# Interface mutations in an antibody Fv against Blautia acylphosphatase

The target is acylphosphatase from Blautia: MLWKKLRERSWRGFQEINADGYGENDMGTKIRRGFSFWGRVQGVGFRYKMYYLAQKYNATGWVQNECNGSVTAQVQGEEVSIDMILQALFHDRYISIEQMDVKELPLVEDERKFSMRN

The starting Fv, numbered sequentially along each chain, is: VH: QVQLVQSGAEVKKPGASVKVSCKASGYSLRYSAINWVRQATGQGLEWMGGMVPVLGISGYAQKFQGRVTMTTNTAISTAYMELSSLRSEDTAVYYCVRYPLYYSDGGDGDYHVPWGQGTLVTVSS VL: QSVLTQPPSASGTPGQRVTISCSGSSSDIGSKDVSWYQQLPGTAPKLLIYSDNKRASGVPDRFSGSKSGTSASLAIGGLQSEDEADYYCAATLNKIIQEQVFGGGTRLTVL

The two are predicted to dock like this:
């Protein structure tokens, strides 16, 4: 039992996220969040990684470089999916997020993909 | 009402370890930055470290690197700080502090940063 | 190591306006968010001001913060005997984990 929990705590996987704070009652419920990311976030594969993670976790929305050096995004999906995307970004070897602003947004009902914007 | 309630005072010998708990009510610790700050008697505040459970990240002040570990059990809304290799200069009151992770000026209207009541740790021969 | 310098003491009489300064390097104060904490005798600290000049929940508007160059200030208007406490400034070095560096503290006496 302890061995399984310790192995499942590896963040290369989905250690304990499904058990902690993410009830099965929230399955299928979607939320939408807007993000502004600052730090070493441009020119380090941020948008491409977020696009890949959105596919992996069934999230929709978009990500965009801004002229002021930040990256902005809107992400729609299950709360656990959005949290897993963020966790992977914070553990990336080349991305360094030093500030993150978050706001809740209304759902977009017809959104079916996650796009990299210019 | 958000409260942080810490474990009781401890008396330790040099070389031992101490683990202080901090139980939150009214909030999930998952979406928080949880800090630990200590204060020796008659002295100022000293930041020890912080962690963000949902992001799986932590950071410790260089002075404590290698001696401190900060963890959480989000299922019971409890944070822990463990300090090893105790010395007499580690005698202090230890506070937990909770900051919201998802803070924005246009946010929910309340920026609330509760502190625990403090835990006195006395290290003496 | 960053160092924030506060005067060790300050005083005022009831009804006065008192300011407490906090100075550091341009990289510690000028480019970082500054917070202010009040610690009443025998109690845990309490956040008064965050992000340089924003009041925390429940803090009266007679408390205000400001920042200019390498210096930050806490102003307390309409001084009351209950304001007798230790006051700490802090600079936030990392906004994700809320890494803080604290000033040495100022003991405010209400005369």
């Amino acid at each position: 039992m302890l061995w399984k929990k310790l192995r499942e705590r590896s963040w290369r996987g989905f250690q304990e996220i499904n058990a902690d704070g993410y009830g099965e009652n929230d399955m299928g419920t979607k939320i939408r969040r807007g993000f502004s990311f600052w730090g070493r976030v441009q020119g380090v594969g941020f948008r491409y990684k977020m696009y890949y993670l959105a596919q992996k976790y069934n999230a929709t929305g978009w990500v965009q470089n801004e002229c002021n050096g930040s990256v902005t995004a809107q992400v729609q999906g299950e709360e656990v999916s959005i949290d897993m995307i963020l966790q992977a970004l914070f553990h990336d070897r080349y991305i360094s997020i030093e500030q993150m602003d978050v706001k809740e947004l209304p759902l977009v009902e017809d959104e079916r993909k996650f796009s990299m914007r210019n | 009402q958000v409260q942080l309630v810490q474990s009781g005072a401890e008396v330790k010998k040099p070389g031992a370890s101490v683990k202080v708990s901090c139980k939150a009510s009214g909030y999930s610790l998952r979406y928080s930055a949880i800090n630990w700050v200590r204060q020796a008697t008659g002295q100022g505040l000293e930041w020890m470290g912080g962690m963000v459970p949902v992001l799986g990240i932590s950071g410790y002040a260089q002075k404590f690197q290698g001696r401190v570990t900060m963890t959480t059990n989000t299922a019971i809304s409890t944070a822990y700080m463990e300090l090893s290799s105790l010395r007499s200069e580690d005698t202090a009151v230890y506070y937990c502090v909770r900051y919201p992770l998802y803070y924005s000026d246009g946010g929910d209207g309340d920026y609330h940063v509760p502190w625990g009541q403090g835990t006195l740790v006395t290290v003496s021969s | 190591q960053s160092v924030l310098t506060q005067p060790p003491s300050a005083s005022g009489t009831p009804g006065q306006r008192v300011t407490i300064s906090c100075s550091g390097s341009s990289s510690d104060i000028g480019s970082k968010d500054v917070s202010w904490y009040q610690q009443l005798p025998g109690t845990a600290p309490k956040l008064l001001i965050y992000s340089d000049n924003k009041r925390a929940s429940g803090v009266p508007d007679r408390f205000s913060g400001s920042k200019s160059g390498t210096s930050a200030s806490l102003a307390i208007g309409g001084l009351q005997s209950e304001d007798e406490a230790d006051y700490y400034c802090a600079a936030t070095l990392n906004k994700i984990i809320q890494e803080q560096v604290f000033g040495g503290g100022t003991r405010l006496t209400v005369l």

All structures and binding effects here are predictions rather than measurements, and may be mistaken.

## CDR-H1 and neighbouring loops

The first mutant changes VH Arg30 to Lys and VH Gly56 to Ile. Arg30 lies against target Asp20, Gly21 and Tyr22, and the Gly56 backbone hydrogen-bonds to target His91. Following these mutations, the complex is predicted to be more stable, and the mutant becomes the parent. In a shifted pose, Lys30 forms a salt bridge with target Asp83, while Ile56 keeps the backbone bond and meets target Gln87. Charge pairing, added packing or both may be responsible.

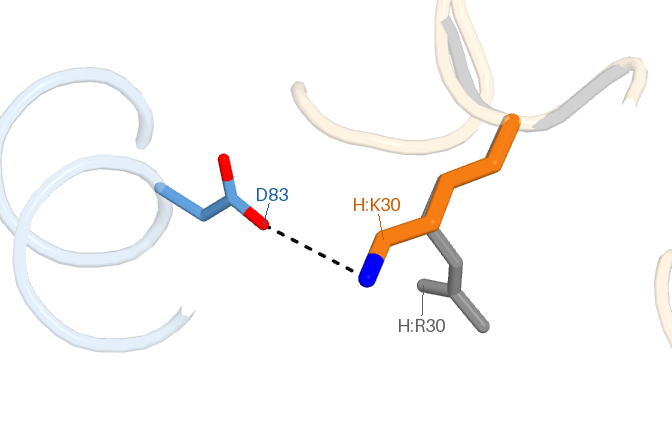
VH Arg30 to Lys beside target Asp83, with the old binder overlaid on the new pose (old side chain gray, new orange, target blue). In every panel, a dashed line is a polar contact in that particular model; some don't hold up in repeat predictions, and the text doesn't count them.

VH Tyr31 to Leu is combined with VH Tyr103 to Gln and VL Leu93 to Met. Tyr31 hydrogen-bonds to target Asp83, Tyr103 grazes target Val102, and Leu93 has no persistent contact. This variant probably binds worse, according to the prediction. Leu31 and Gln103 only brush the target, and VH Lys30 switches from target Asp83 to Glu79. Leucine has no hydroxyl to offer these acidic residues, which may explain the loss.

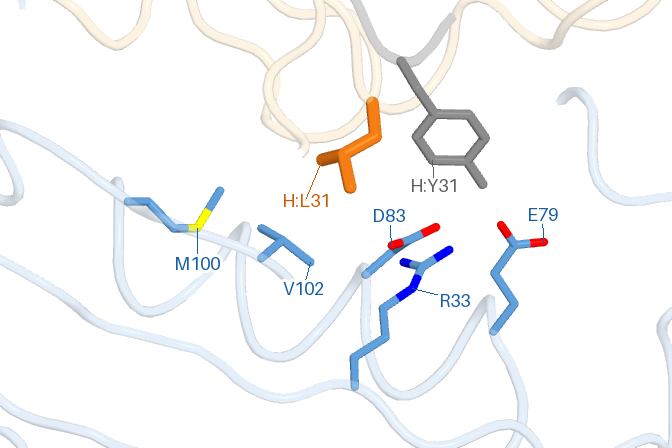
VH Tyr31 to Leu, with target Arg33, Glu79, Asp83 and Val102.

## The CDR3 loops and CDR-H2

The next mutant carries VH Leu101 to Phe and VL Ile96 to Pro. Leu101 touches target Met100, and Ile96 spans target Phe90 and Ile97 through Met100. Modelled in complex with the target, it is seemingly a much weaker binder than the parent. Phe101 still reaches Met100, but Pro96 retains only target Phe90 and Glu98. Proline may be too compact and rigid to cover this strand, although the larger Phe101 could also contribute.

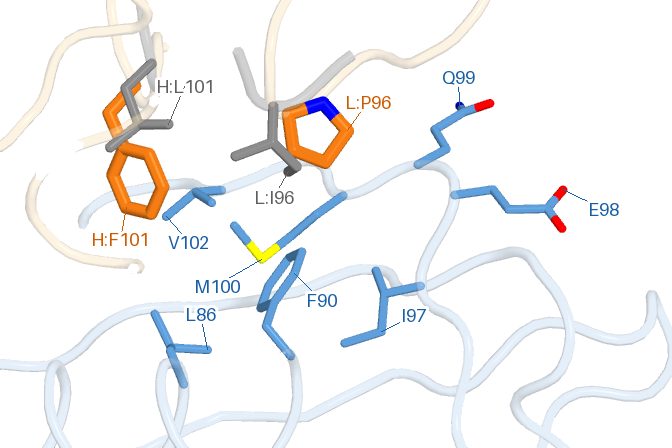
VL Ile96 to Pro and VH Leu101 to Phe, with target Phe90 and Ile97 through Met100.

VH Val54 to Ile accompanies VH Ser58 to Leu and VL Leu93 to Asp. Only Val54 engages the target consistently, resting on Asp83 and bonding to Gln87 through its backbone. With these changes, the computed complex is less stable. Ile54 keeps those contacts and Leu58 skims target Leu6 and Ser10, while VH Ile57 leaves target His91 and VH Tyr102 leaves target Leu86. Added bulk may displace the loops, but packing is also gained elsewhere, so the cause is unclear.

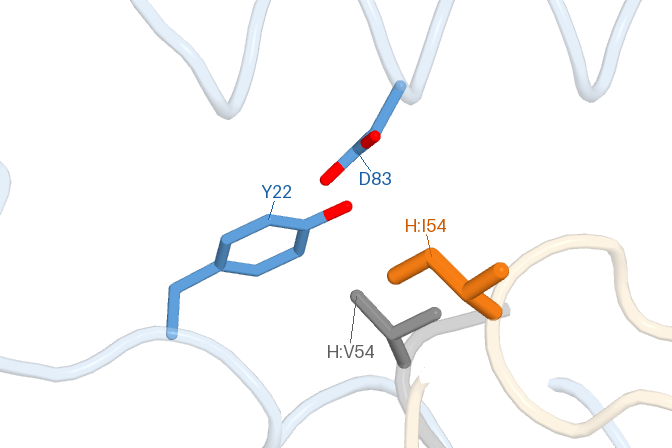
VH Val54 to Ile, with target Tyr22 and Asp83.

Another mutant pairs VH Ile56 to Leu with VH Tyr102 to Pro. Ile56 contacts target Gln87 and His91, and the Tyr102 ring lies across target Arg33, Leu86, Met100 and Val102. The variant is expected to bind far worse. The Fv adopts a different pose, in which Leu56 adds target Ile17 to its partners but Pro102 meets only target Asp101. Losing the broad aromatic surface while constraining the CDR-H3 backbone is the likelier cause.

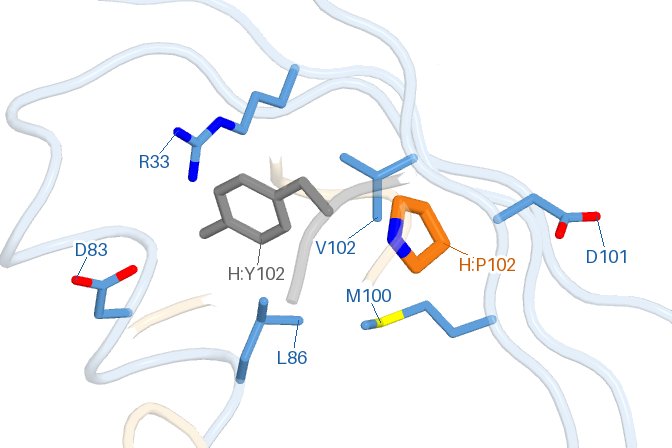
VH Tyr102 to Pro, with target Arg33, Leu86, Met100, Asp101 and Val102.

VH Leu55 to Trp is tested with VL Ile96 to His. Both original side chains touch target Phe90, with Leu55 also meeting target Leu86 and Ile96 following the target from Ile97 to Met100. In the model, this variant appears to be a far weaker binder. Trp55 extends to Met100, which His96 and VH Leu101 no longer reach. His96 bonds to the target Ile97 backbone, but VH Lys30 loses its salt bridge. The large indole may crowd this hydrophobic patch, and histidine may be too polar for it.

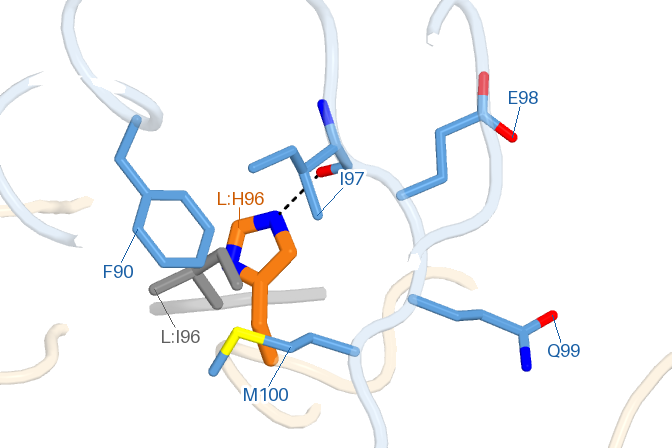
VL Ile96 to His, with target Phe90 and Ile97 through Met100.

Within CDR-H2, VH Ile57 to Asp is joined by VH Ser58 to Gln. Ile57 rests against target His91, whereas Ser58 has no regular partner. After these mutations, the predicted complex is much less stable. Gln58 reaches target Ser10, Asp57 scarcely meets target Phe90, and VL Lys95 loses a backbone bond to target Glu98. An unpaired carboxylate near a nonpolar surface is plausibly costly to desolvate.

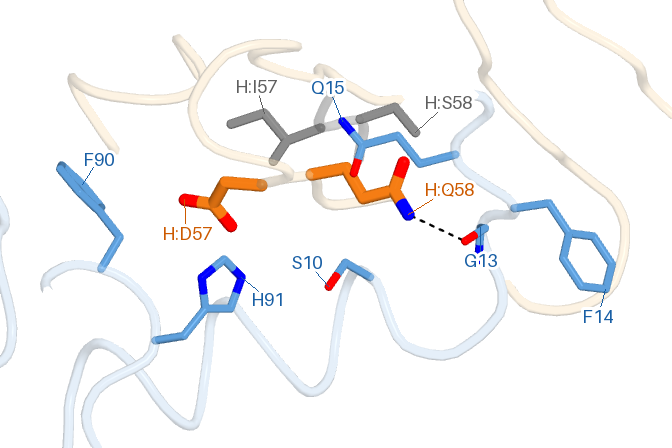
VH Ile57 to Asp and Ser58 to Gln, with target Ser10, Phe14, Phe90 and His91.

The next mutant combines VH Ser58 to Val, VH Tyr102 to Trp and VL Ala56 to Pro. Of the original residues, only Tyr102 maintains contact, with target Arg33, Leu86, Met100 and Val102. The prediction is that this variant probably binds better, and it becomes the parent. Val58 meets target Phe14, Trp102 covers Met100 and Val102, and VH Tyr31 gains a hydrogen bond to target Arg33. VL Pro56 has no lasting contact. Improved nonpolar packing is a reasonable explanation, but no single mutation can be credited.

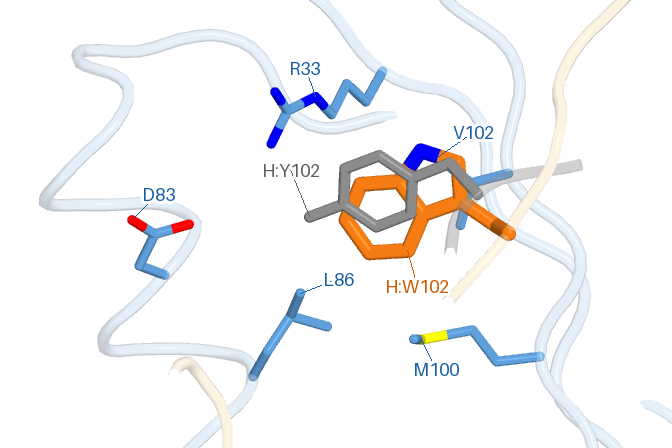
VH Tyr102 to Trp, with target Arg33, Leu86, Met100 and Val102.

VH Leu55 to Gly is then paired with VH Tyr103 to His. Leu55 sits against target Leu86 and Phe90, with a backbone bond to His91, and Tyr103 lightly touches target Val102. The modelled variant seems a much weaker binder. His103 finds target Asp101, but Gly55 keeps only glancing contacts. Glycine probably leaves the hydrophobic face of the target helix uncovered and loosens CDR-H2.

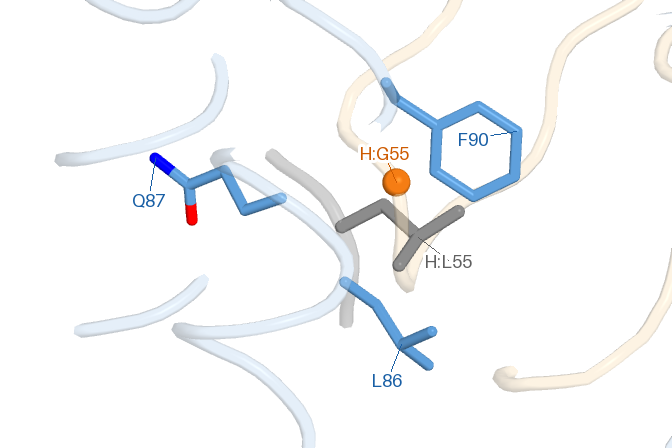
VH Leu55 to Gly, with target Leu86, Gln87 and Phe90.

## CDR-H1 and the middle of CDR-H3

VH Lys30 to Asp, VH Tyr31 to Arg and VL Lys95 to Tyr are introduced together. Lys30 pairs with target Asp83, Tyr31 hydrogen-bonds to target Arg33, Glu79 and Asp83, and Lys95 bonds to target Gln99. Following these mutations, the complex is computed to be far less stable. No reliable pose emerges, so new contacts cannot be assigned. In the parent's geometry, Asp30 might be repelled by target Asp83, and Arg31 by target Arg33.

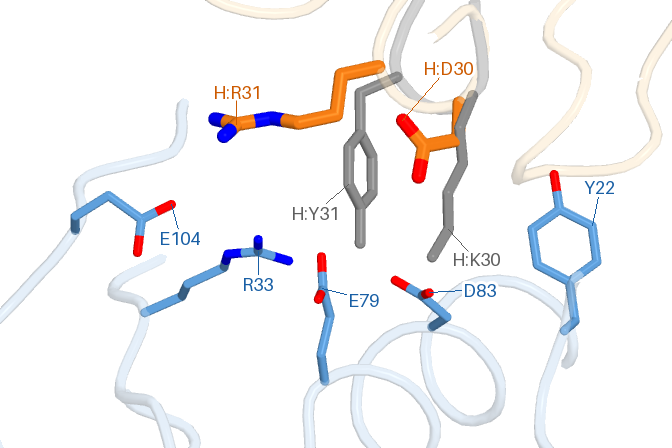
VH Lys30 to Asp and Tyr31 to Arg, overlaid on the parent's pose, with target Tyr22, Arg33, Glu79 and Asp83.

A further mutant carries VH Lys30 to Phe and VH Ser104 to Asp. Besides its salt bridge, Lys30 leans on target Tyr22, while Ser104 just reaches target Val102. This variant is predicted to bind much worse. Phe30 settles against target Ile17, Gly21 and Tyr22, and Asp104 finds no stable partner. The hydrogen bonds from VH Tyr31 to target Arg33 and from VL Lys95 to target Gln99 disappear. The new packing apparently cannot replace these bonds and the salt bridge.

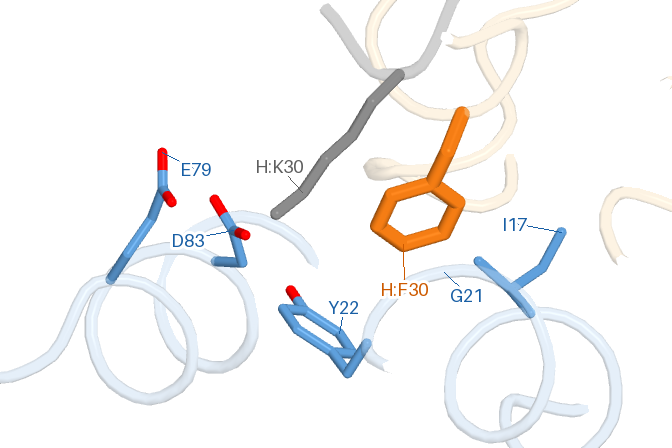
VH Lys30 to Phe, with target Ile17, Gly21, Tyr22, Glu79 and Asp83.

In CDR-H3, VH Tyr103 to Lys accompanies VH Asp105 to Ser. Tyr103 grazes target Val102, and Asp105 makes no sustained contact. Modelled with the target, the variant is seemingly a stronger binder, and it becomes the parent. Neither new side chain holds a contact, but as the pose shifts, VH Ile57 gains target Trp3 and VH Val58 leaves target Phe14. The contacts do not explain the gain, which might reflect loop shape or a more positive charge.

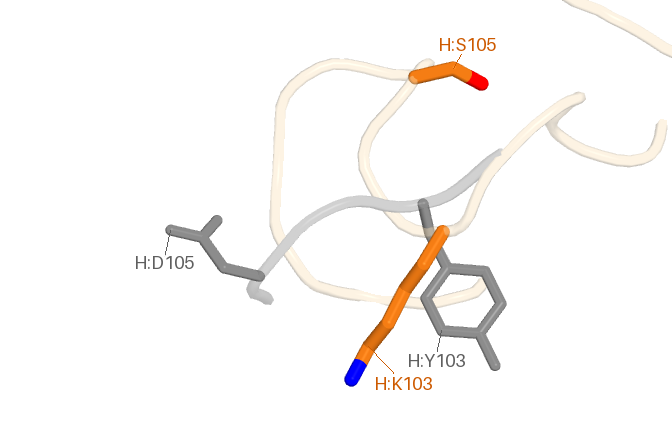
VH Tyr103 to Lys and Asp105 to Ser, with the old binder overlaid on the new pose and no target residue near enough to draw.

## CDR-H2 and CDR-L3

VH Ile56 to Met is combined with VH Ile57 to Tyr. Ile56 now nestles among target Trp11, Phe14, Gln15, Ile17 and Gln87, and Ile57 touches target Trp3 and Arg7. With these mutations, the modelled complex is less stable. Met56 retains only Phe14 and Gln87 and loses the backbone bond to target His91, while Tyr57 moves onto Trp11 and Phe14. Branched isoleucine may fill this site better than flexible methionine, or the tyrosine may compete for the space.

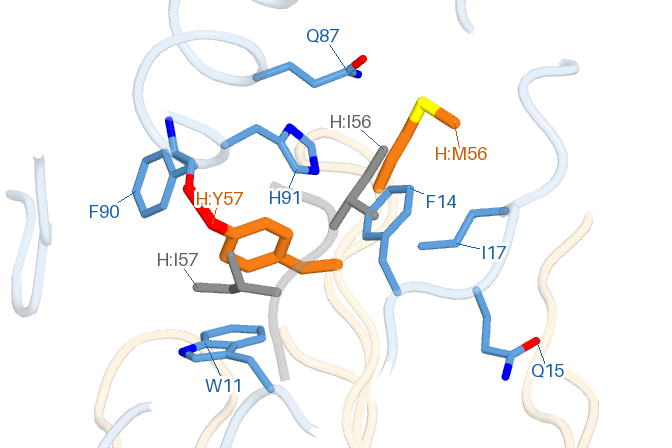
VH Ile56 to Met and Ile57 to Tyr, with target Trp11, Phe14, Ile17, Gln87 and His91.

The next mutant has VH Tyr31 to Asp and VL Ile96 to Asn. Tyr31 bonds to target Arg33, Glu79 and Asp83, and Ile96 covers target Phe90 and Ile97 through Gln99. The variant probably binds far worse, as computed. Asp31 loses those hydrogen bonds and sits near the like charge of Glu79. Asn96 keeps Phe90 and bonds to the target Ile97 backbone, but gives up the strand packing. Repulsion and reduced hydrophobic contact may both contribute.

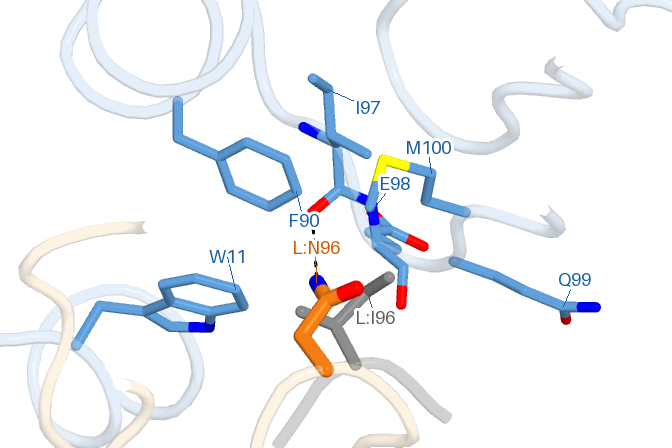
VL Ile96 to Asn, with target Phe90, Ile97, Glu98 and Gln99.

VH Ile56 to Glu is tested alongside VH Trp102 to Val and VL Lys95 to Leu. Ile56 occupies the site around target Phe14, Trp102 lies over target Arg33, Met100 and Val102, and Lys95 bonds to target Gln99. In the modelled complex, this variant looks a much weaker binder. Glu56 and Leu95 disengage, and the new valine merely brushes target Glu98 and Gln99. Separate anchors seem to be lost at once, so their shares cannot be distinguished.

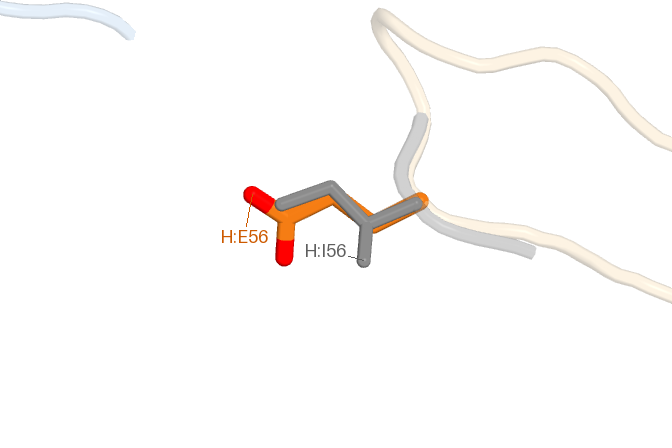
VH Ile56 to Glu, with the old binder overlaid on the new pose and no target residue within drawing range.

VH Pro53 to Ala is paired with VL Ile97 to Pro. Pro53 skims target Ile17, and VL Ile97 rests on target Trp3. Following these mutations, the complex is expected to be far less stable. Ala53, VH Thr72 and VH Thr74 now meet Ile17 in place of VH Ile56. VL Pro97 loses Trp3, and neighbouring VL Ile96 releases target Ile97 and Glu98. Removing one proline and adding another may disturb the backbones that position these isoleucines.

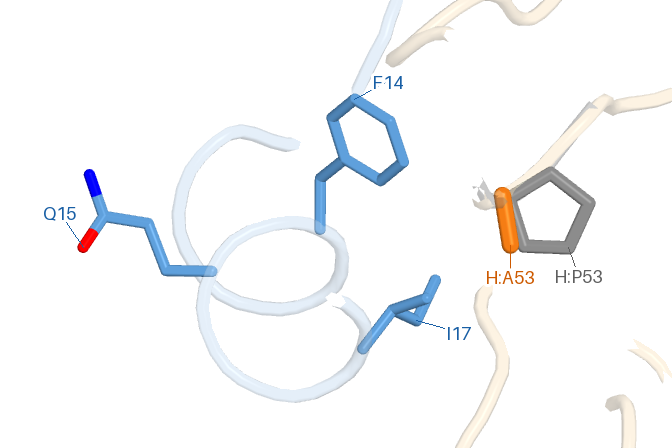
VH Pro53 to Ala, with target Phe14, Gln15 and Ile17.

## The interface as a whole

The best design is the last parent, which is predicted to bind far better than the starting Fv. It carries VH Arg30 to Lys, Gly56 to Ile, Ser58 to Val, Tyr102 to Trp, Tyr103 to Lys and Asp105 to Ser, together with VL Ala56 to Pro. Its interface is modelled with confidence.

Its sequence is: VH: QVQLVQSGAEVKKPGASVKVSCKASGYSLKYSAINWVRQATGQGLEWMGGMVPVLIIVGYAQKFQGRVTMTTNTAISTAYMELSSLRSEDTAVYYCVRYPLWKSSGGDGDYHVPWGQGTLVTVSS VL: QSVLTQPPSASGTPGQRVTISCSGSSSDIGSKDVSWYQQLPGTAPKLLIYSDNKRPSGVPDRFSGSKSGTSASLAIGGLQSEDEADYYCAATLNKIIQEQVFGGGTRLTVL

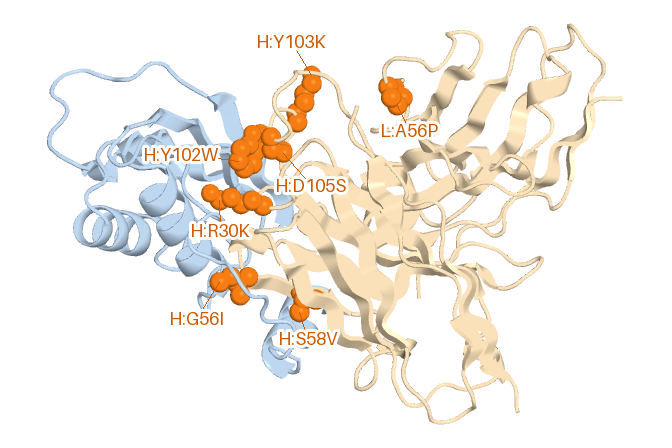
The whole final complex, with the target pale blue, the binder pale orange and side chains that differ from the start as orange spheres.

Because every mutant combines mutations, preferences at individual positions are inferred. Opposite target Glu79 and Asp83, the predictions favor lysine at VH 30 for salt bridges and tyrosine at VH 31 for hydrogen bonds that extend to target Arg33. In CDR-H2 they favor branched aliphatic residues: VH Leu55 on target Leu86 and Phe90, VH Ile56 against the target loop from Trp11 to Ile17, and VH Ile57 by target Trp3. Backbone bonds from VH 54–56 to target Gln87 and His91 support this packing.

Along the target strand from Glu98 to Val102, the predictions favor leucine at VH 101, a large aromatic at VH 102, a hydrogen-bonding lysine at VL 95 and isoleucine at VL 96, with VL Ile97 reaching target Trp3. They disfavor acidic residues at VH 30, 31, 56 and 57, glycine or tryptophan at VH 55, small side chains at VH 102, polar replacements at VL 96, and proline at VL 96 or 97.